# Side-chain replacements in a minibinder against a methyltransferase

## The starting design

The target was the ubiquinone/menaquinone biosynthesis methyltransferase of Methanoregula sp. PtaB.Bin085, possibly a single domain, and the binder had 94 residues.

Target: MLDAACGTGIVAVDLNEWMLRVGRHCTAREGTTTIEWYQSDITRMPVSDGEFDMVLCQQGLRFFPDKAAALQEMARVLAPGGRLALSVWGRAEKSPHVGIICDVFRDYFGEDSTTIFKVACSLSDPAVLRNLAGDAGFTGISIRSGVKIARHPSPAELLPAYFSAFPVAAQISALPEEERDGMFRCMMTQLVPSTENNGLAVPTENIPQTAEKE

Starting binder: HFSLFDLAFFFYNDMQFGDYEEASEIIKEIKEKLEKENVPPETRKEAEEAIKEYDEFMKNYKKLSFLDAYFEAMEIGSKILLIMAQLFILKLNQ

Modelled complex:
């Protein structure tokens, strides 16, 4: 299961799981936070209009092709004055490892398999992101983009974490063990030039955004 | 300028990516806003304790393994984000 604040996402130690429920002051006032996990289409959540005070979608939006529909649904479920917090990845060219991984993935699964990597980077212009949020009824939009240097001890630790962050785990797990190992070795070999004294350094453009529903 | 919640979310994102120097600039802004804003005493105490955890992390993180540092950073970032999210919700419902 991908774990996301708004239906799908990637989980390691992510607040997204419980932040979707941090909307009721009674729950927050008790000092206990309950997160509802939605395993549904983020564009059609099974909740009432205005039911939440806060939507936290740290990892899910980047994988949905129709980002406008997703933002409109997040606005629907928020009460007036409610808050949205989300993040998306920026341009793939600012993350050379995405190109490497995408190329190897294409070799093993074909061209059609690379669509998810393109979709994950498709909302890379902060101005477009701001306009989509505005069109969905959000105001007070705050965006802070930048290239981050994610560090991993080695490519061997990066790749499982990276693919757990994408909705491709079942596809990878379906490979025979020898082919899966070969694919990962190929990726690790091509990532060696990105290795520094303190392990693998992967620049990643991240675009976090907050906004308010009127 | 950014609200306490906005800052906490940006701080959380910096901690997630291991950009601890950028996160330290955000924590400075959080400290300044906590002093200037009307924050309930319990919330202020929780925030100050979480910030102290961050300060200790910054002194020691280079001695930790990568995974230990990652999980500690995520725990600290999550704690500060939750505190500020709860504060926002409390003020919204007053």
């Amino acid at each position: 299961m991908l774990d996301a604040a708004c239906g799908t996402g990637i989980v390691a130690v992510d607040l997204n799981e419980w932040m979707l429920r941090v909307g009721r002051h009674c729950t927050a006032r008790e000092g206990t936070t309950t997160i509802e996990w939605y395993q549904s289409d983020i564009t059609r959540m099974p909740v009432s209009d205005g039911e939440f005070d806060m939507v936290l979608c740290q990892q899910g939006l980047r994988f949905f092709p129709d980002k406008a529909a997703a933002l409109q649904e997040m606005a629907r479920v928020l009460a007036p004055g409610g808050r949205l917090a989300l993040s998306v990845w920026g341009r793939a060219e600012k993350s050379p490892h995405v190109g490497i991984i995408c190329d190897v993935f294409r070799d093993y699964f074909g061209e059609d398999s690379t669509t998810i990597f393109k979709v994950a980077c498709s909302l890379s212009d902060p101005a477009v992101l701001r306009n989509l949020a505005g069109d969905a009824g959000f105001t007070g939009i705050s965006i802070r983009s930048g290239v981050k240097i994610a560090r991993h001890p080695s490519p061997a630790e990066l790749l499982p974490a990276y693919f757990s962050a994408f909705p491709v785990a079942a596809q990878i797990s379906a490979l025979p063990e020898e082919e899966r190992d070969g694919m990962f070795r190929c990726m690790m070999t091509q990532l060696v030039p990105s290795t520094e004294n303190n392990g693998l350094a992967v620049p990643t453009e991240n675009i976090p955004q907050t906004a308010e529903k009127e | 300028h950014f609200s306490l919640f906005d800052l906490a979310f940006f701080f959380y994102n910096d901690m997630q990516f291991g950009d601890y120097e950028e996160a330290s600039e955000i924590i400075k802004e959080i400290k300044e806003k906590l002093e200037k804003e009307n924050v309930p005493p319990e919330t202020r105490k929780e925030a100050e304790e979480a910030i102290k955890e961050y300060d200790e992390f910054m002194k020691n993180y280079k001695k930790l393994s990568f995974l230990d540092a990652y999980f500690e950073a995520m725990e600290i970032g999550s704690k500060i984000l939750l505190i500020m999210a709860q504060l926002f919700i409390l003020k919204l419902n007053q």

All structures and binding outcomes here were predicted from models, not measured.

The binder's first helix laid F5, F9, F10 and F17 across the target's strands, while its D6 formed a salt bridge with target R83 and its D14 with target R144 and K148. Its fourth helix reached target M19, V22, D53 and M54. Each mutant was compared with the parent, the best design so far.

## F9V and D19E

This mutant was predicted to bind less tightly than the parent. Binder F9 had covered target Q58, A85, L86, P208 and T210; valine reached only A85 and T210, probably underfilling the site. Binder E19 gained a hydrogen bond to the target's I149 backbone, but those to target Q58 and D53 disappeared.

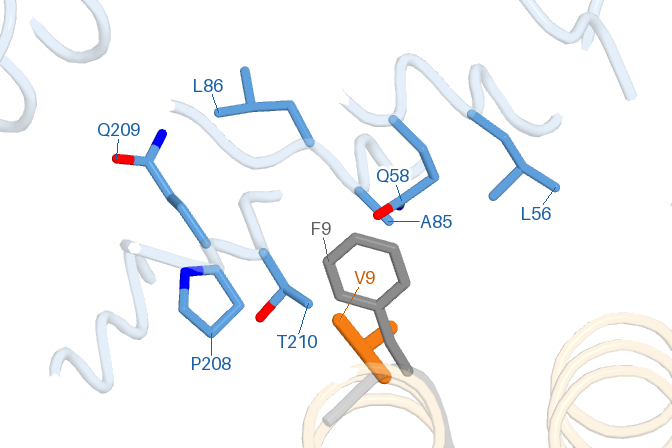
F9V near target A85, L86 and P208, with the old side chain gray, the new one orange and target residues blue. Each close-up shows one of several predicted models, with close polar atoms joined by dashes; the text follows the consensus of the predictions, so the two can differ.

## D14P and L67Y

Following these replacements, the complex showed impaired predicted binding. The binder's salt bridges from D14 to target R144 and K148 vanished, and proline may also have distorted the first helix. Binder Y67 met target P160 in a different pose.

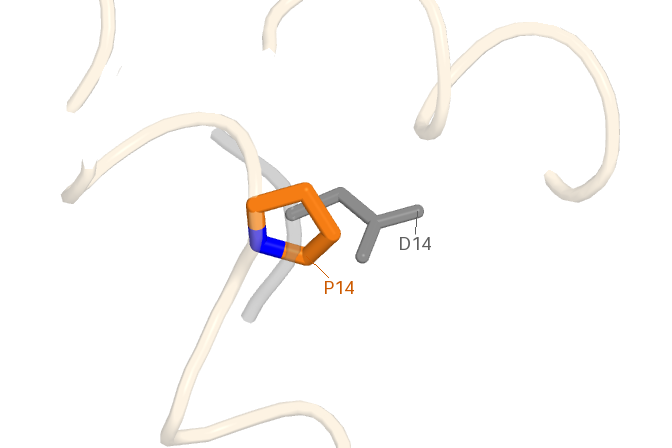
D14P, with the old binder laid onto the new pose and no target residue close enough to draw.

## G18Q, S78A and N93H

Binding rose, per the model, and this mutant became the parent. Binder H93 kept a hydrogen bond to target D53 and added contact with T8. Binder A78 met target C26, while binder Q18 only grazed target R151. The pose shifted, bringing binder Y70, F71 and M74 against target W18 or V22. This added hydrophobic contact may have helped, though no single replacement could be credited.

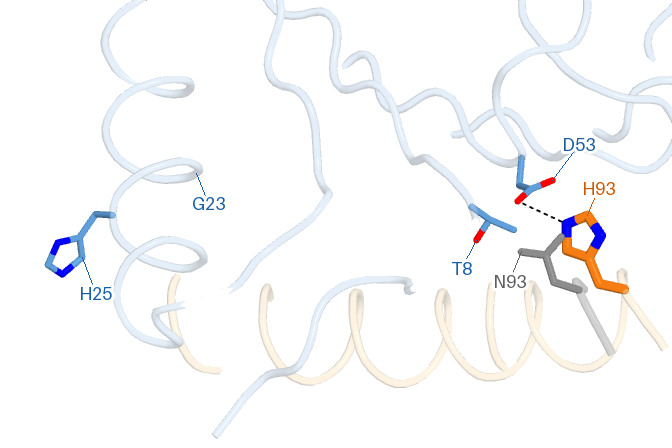
N93H beside target T8 and D53.

## Y70R and L92I

These replacements gave a large decline in predicted binding. Binder Y70 had rested against target W18, a poor partner perhaps for a charged substitute; in a new pose, arginine hydrogen-bonded to target S164. Binder position 92 left target D53 and G81 for T8.

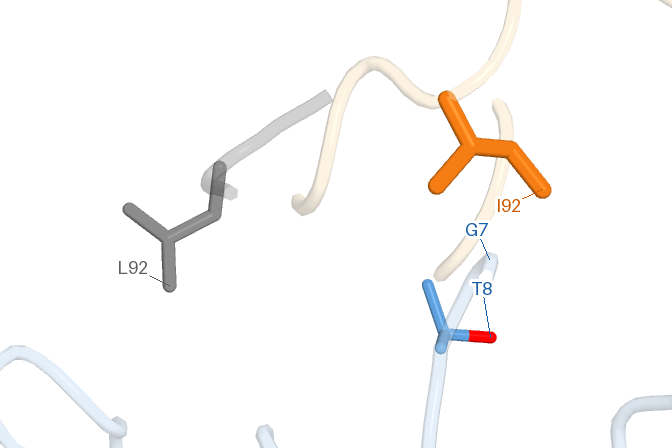
L92I near target G7 and T8, with the old binder laid onto the new pose.

## Q16L and F88Y

One would have expected this mutant to bind about as tightly as the parent, which was kept. Binder L16 could not hydrogen-bond to target Q58, whereas binder Y88 stayed against target M54 and R83 and added a hydrogen bond to the G81 backbone. Loss and gain may have cancelled.

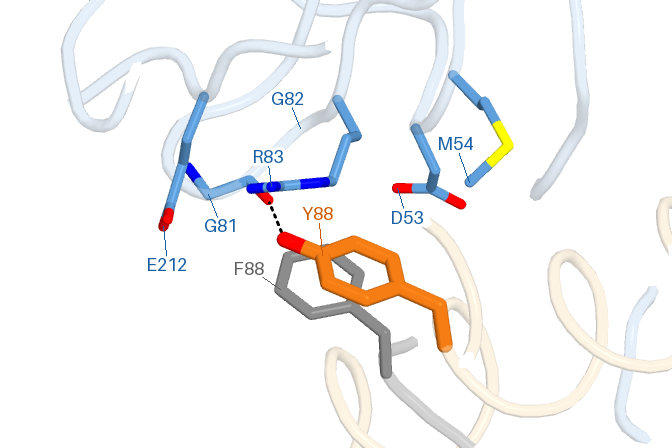
F88Y among target M54, G81 and R83.

## D6S and F71N

This mutant was predicted to bind far less tightly. Binder D6 had engaged target R83 and T210, and binder F71 had covered target W18 and V22. Removing both a charge and an aromatic ring plausibly weakened separate anchors, but the mutant could not be placed reliably.

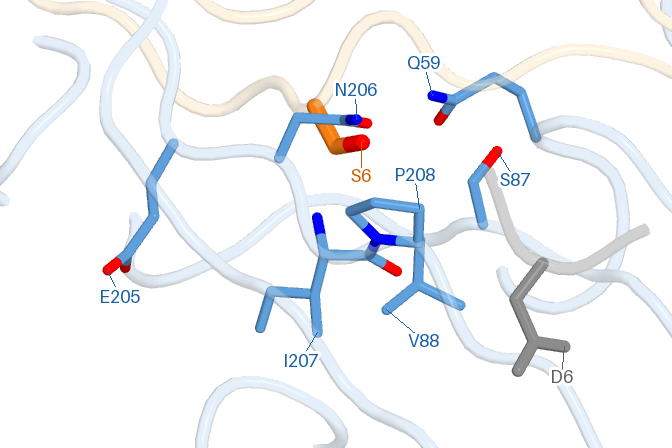
D6S laid onto the earlier pose, with target Q59, S87 and N206.

## F2Q, E46M and H93W

After these replacements, the complex showed severely impaired predicted binding. Binder position 2 lost target S142, and position 46 remained without a partner. Binder W93 lost histidine's hold on target T8 and D53, perhaps through excess bulk. The pose shifted, breaking binder D6's salt bridge with target R83.

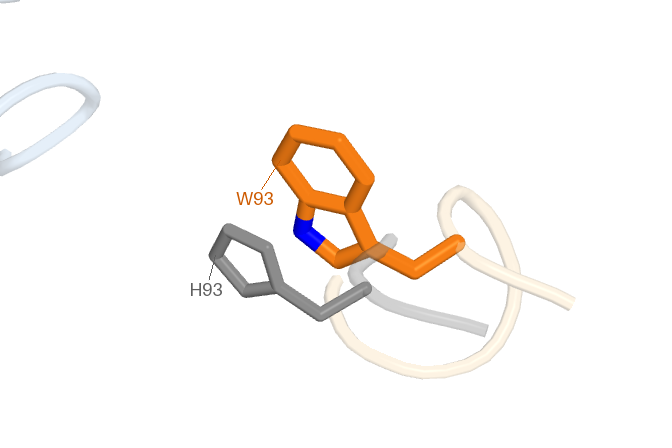
H93W, with the old binder laid onto the new pose and no target residue close enough to draw.

## D6G and L92F

Binding dropped sharply, per the model. Glycine removed the binder's acid facing target R83 and may have loosened the helix; phenylalanine may have crowded target D53 and G81. With no dependable pose, both remained conjectures.

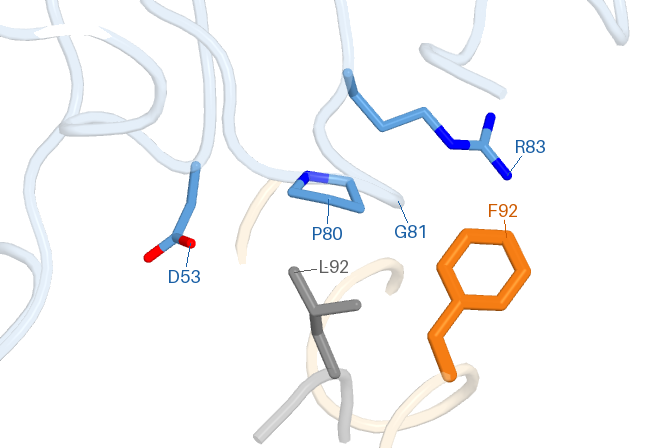
L92F laid onto the earlier pose, near target D53, G81 and R83.

## N13D and E75Y

This pair brought an improvement in predicted binding and was carried forward. Binder D13 kept the hydrogen bond to target N206 and added others to Q58 and S87, suggesting that a carboxylate suited this polar patch. Binder Y75 gave up a salt bridge with target R29 but lay along C26, R29 and E30, hydrogen-bonding to E30. Binder F17 also gained a backbone hydrogen bond with target R151, while binder D6's bridge to target R83 was lost. Either replacement could have driven the gain.

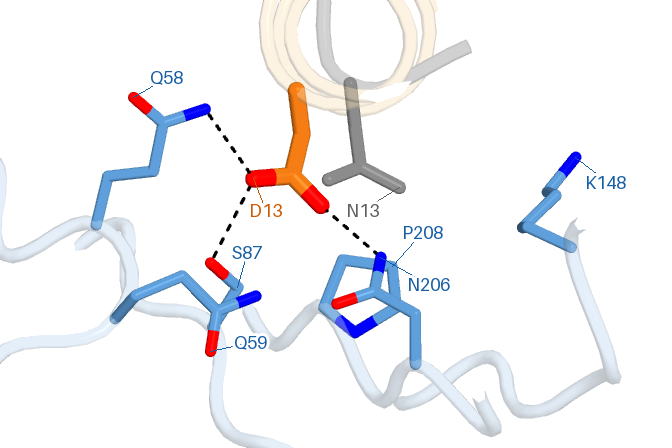
N13D among target Q58, S87 and N206.

## F66A, I89L and L92W

One would have expected this mutant to bind far more weakly than its new parent. Binder F66 had covered target P153 and L158; alanine, presumably too small, met only S154. In the shifted pose, binder L89 touched target M54 and R83 instead of D53, and binder W92 found no stable partner.

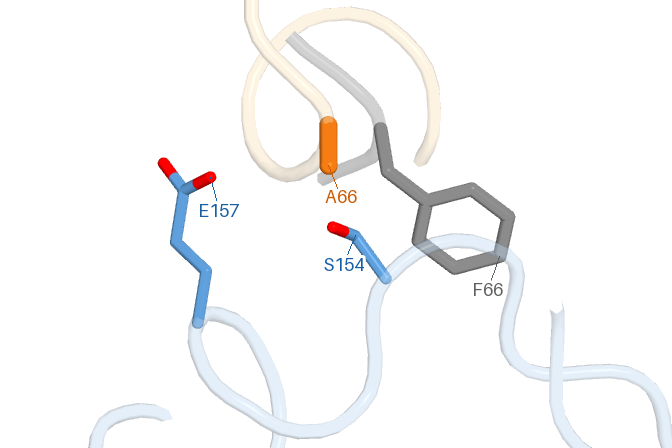
F66A near target S154 and E157, with the old binder laid onto the new pose.

## F2E, S24A and L92R

This mutant might well have bound as tightly as the parent, by prediction, and was not adopted. Binder E2 formed a salt bridge with target R144, and binder R92 bridged to target D53 and hydrogen-bonded to the P80 and G81 backbone. Binder position 24 stayed out of contact. The shifted pose cost binder D13 its bonds to target Q58 and S87, possibly offsetting the new charge pairs.

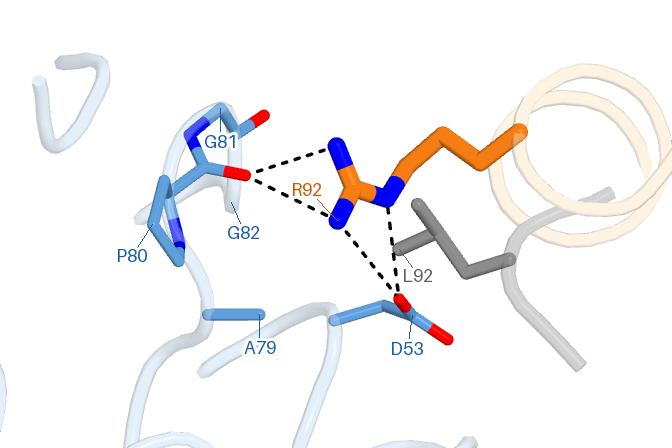
L92R near target D53, P80 and G81, with the old binder laid onto the new pose.

## F5Y, E22N and Y70W

The resulting complex showed greatly impaired predicted binding. Binder F5 had nestled against target M54, R83 and T210, where a hydroxyl might not fit. Asparagine removed binder E22's charge opposite target K148, and binder Y70 had only brushed target M19 and V22. No trustworthy pose emerged to separate the effects.

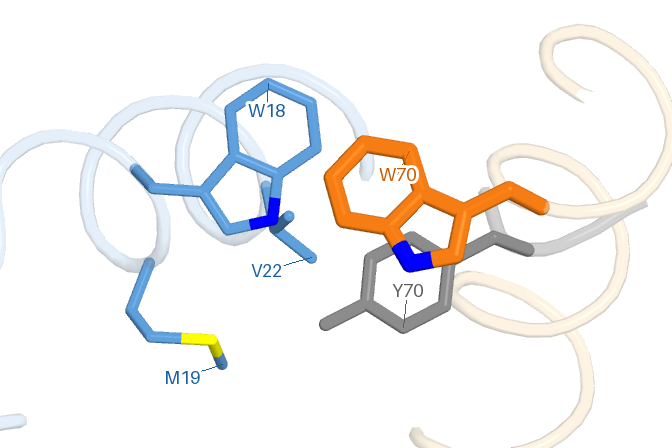
Y70W laid onto the earlier pose, near target W18, M19 and V22.

## F66Y and Q86L

Binding fell steeply, per the model. Binder Y66 moved from target P153 and L158 to H152 and A161, and binder F17 lost its backbone bond with target R151. The hydroxyl may have prompted this shift, but Q86L could not be excluded, although the binder's glutamine had scarcely reached target L2.

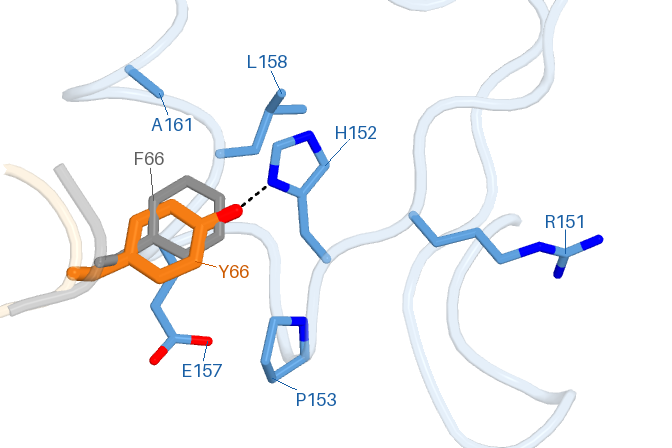
F66Y near target H152, P153 and A161, with the old binder laid onto the new pose.

## F17Y and L82M

These replacements produced a decline in predicted binding. Binder Y17 hydrogen-bonded to target W89 but lost A150, T204 and the backbone bond with R151, suggesting that the hydroxyl displaced the ring. Binder M82 traded target I35 for W18 and V22.

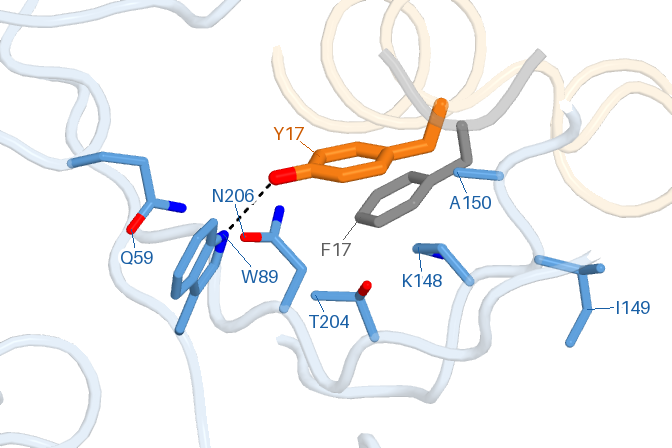
F17Y among target W89, K148, A150 and N206.

## E22M, F71Y and L81P

One would have expected this mutant to bind much more weakly. Binder M22 lost the salt bridge to target K148, and binder Y71 kept target V22 but not W18 or H25. Binder P81 lost target M54 and may have kinked the fourth helix.

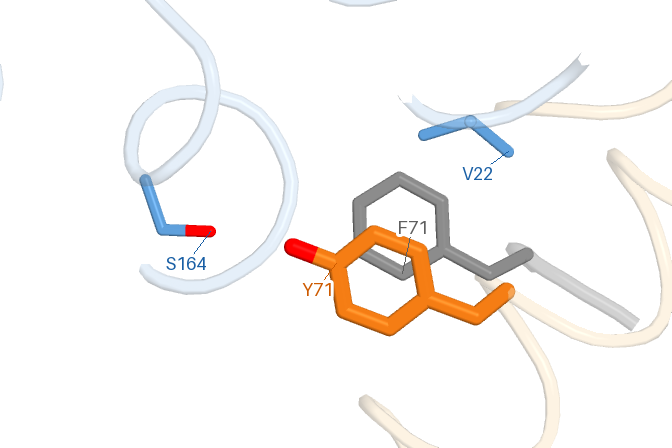
F71Y near target V22 and S164, with the old binder laid onto the new pose.

## F17Y and Q86L

This mutant was predicted to bind far less tightly and had no reliable pose. Each replacement had already appeared in a mutant with weaker predicted binding. Tyrosine may again have disturbed the fit against target A150 and T204; the sparse contacts of binder Q86 explained little.

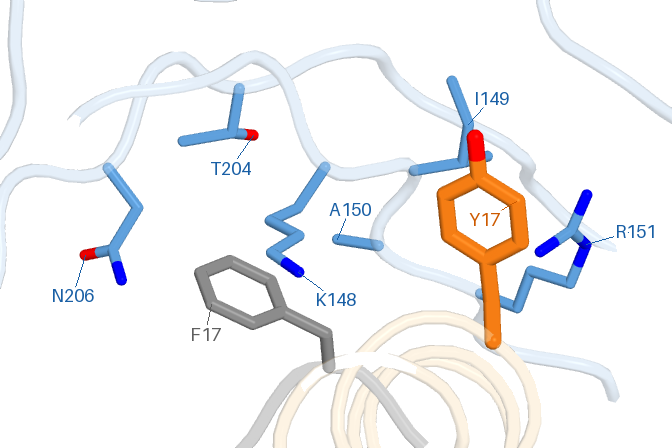
F17Y laid onto the earlier pose, near target K148, A150 and T204.

## D13H, E72L and L92Q

With these replacements, the complex showed much poorer predicted binding. Binder H13 touched target K148, N206 and P208 but lacked aspartate's hydrogen bonds, and binder L72 lost the salt bridge to target R29. Binder Q92's hydrogen bond to the target's G81 backbone apparently did not compensate.

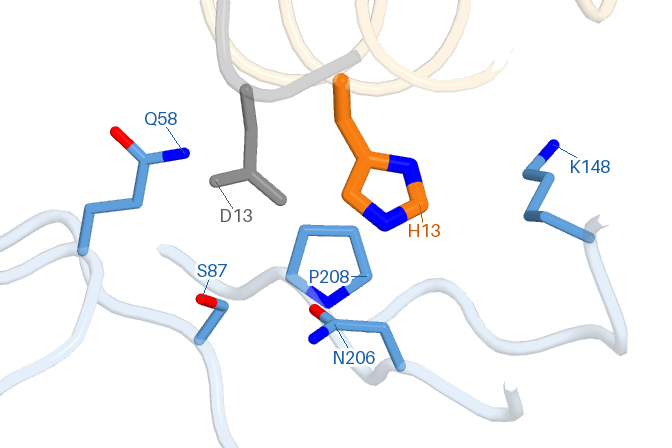
D13H among target Q58, S87, K148 and N206.

## L67D and I89S

Binding held steady, per the model, and the parent stayed. Binder S89 exchanged nonpolar contact with target D53 for a hydrogen bond. Binder D67 sat near the like-charged target E157, a possible repulsion that brought no evident net penalty.

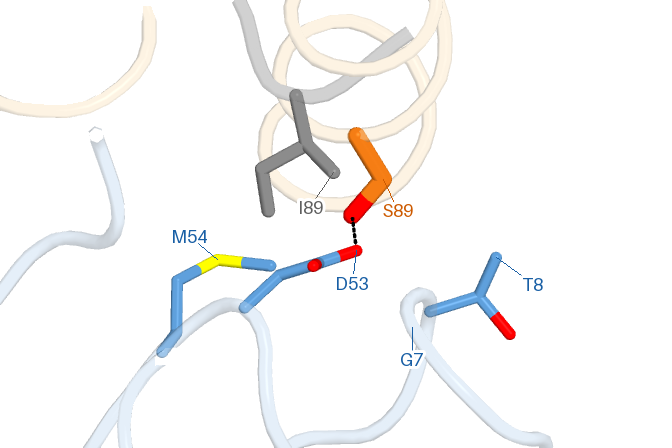
I89S near target T8, D53 and M54.

## What this target wants from a binder

The best design carried N13D, G18Q, E75Y, S78A and N93H. It had a confidently modelled interface and was predicted to bind far better than the start.

Final binder: HFSLFDLAFFFYDDMQFQDYEEASEIIKEIKEKLEKENVPPETRKEAEEAIKEYDEFMKNYKKLSFLDAYFEAMYIGAKILLIMAQLFILKLHQ

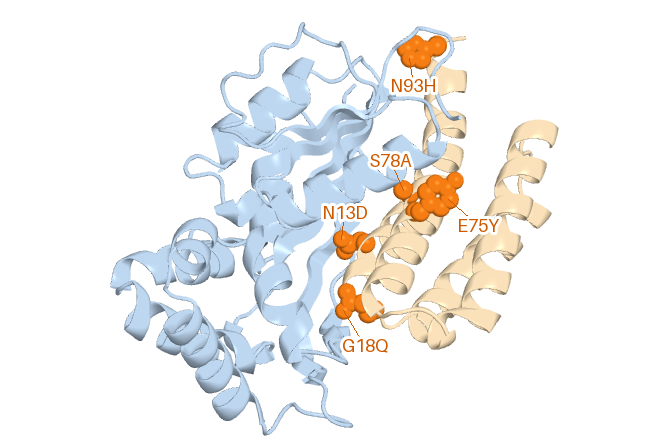
The final complex, with the target pale blue, the binder pale orange and side chains that differ from the start as orange spheres.

Because replacements always came in groups, preferences at single positions remained inferences. The predictions favored phenylalanines at binder positions 5, 9 and 17 against the target's strands, at 66 against target P153 and L158, and at 71 against target W18 and V22. They also favored binder Y75 along target C26, R29 and E30.

Around these rings, the models favored acids on the binder: D6 near target T210, D13 among target Q58, S87 and N206, D14 and E22 facing target K148, and E72 facing target R29. Binder H93 supplied a hydrogen bond to target D53. Nearby, binder Y88, S89 and R92 each appeared tolerated.

The predictions argued against shrinking those phenylalanines or converting them to tyrosine, removing the acids, putting proline in the binding helices, or placing larger aromatics at binder positions 92 and 93.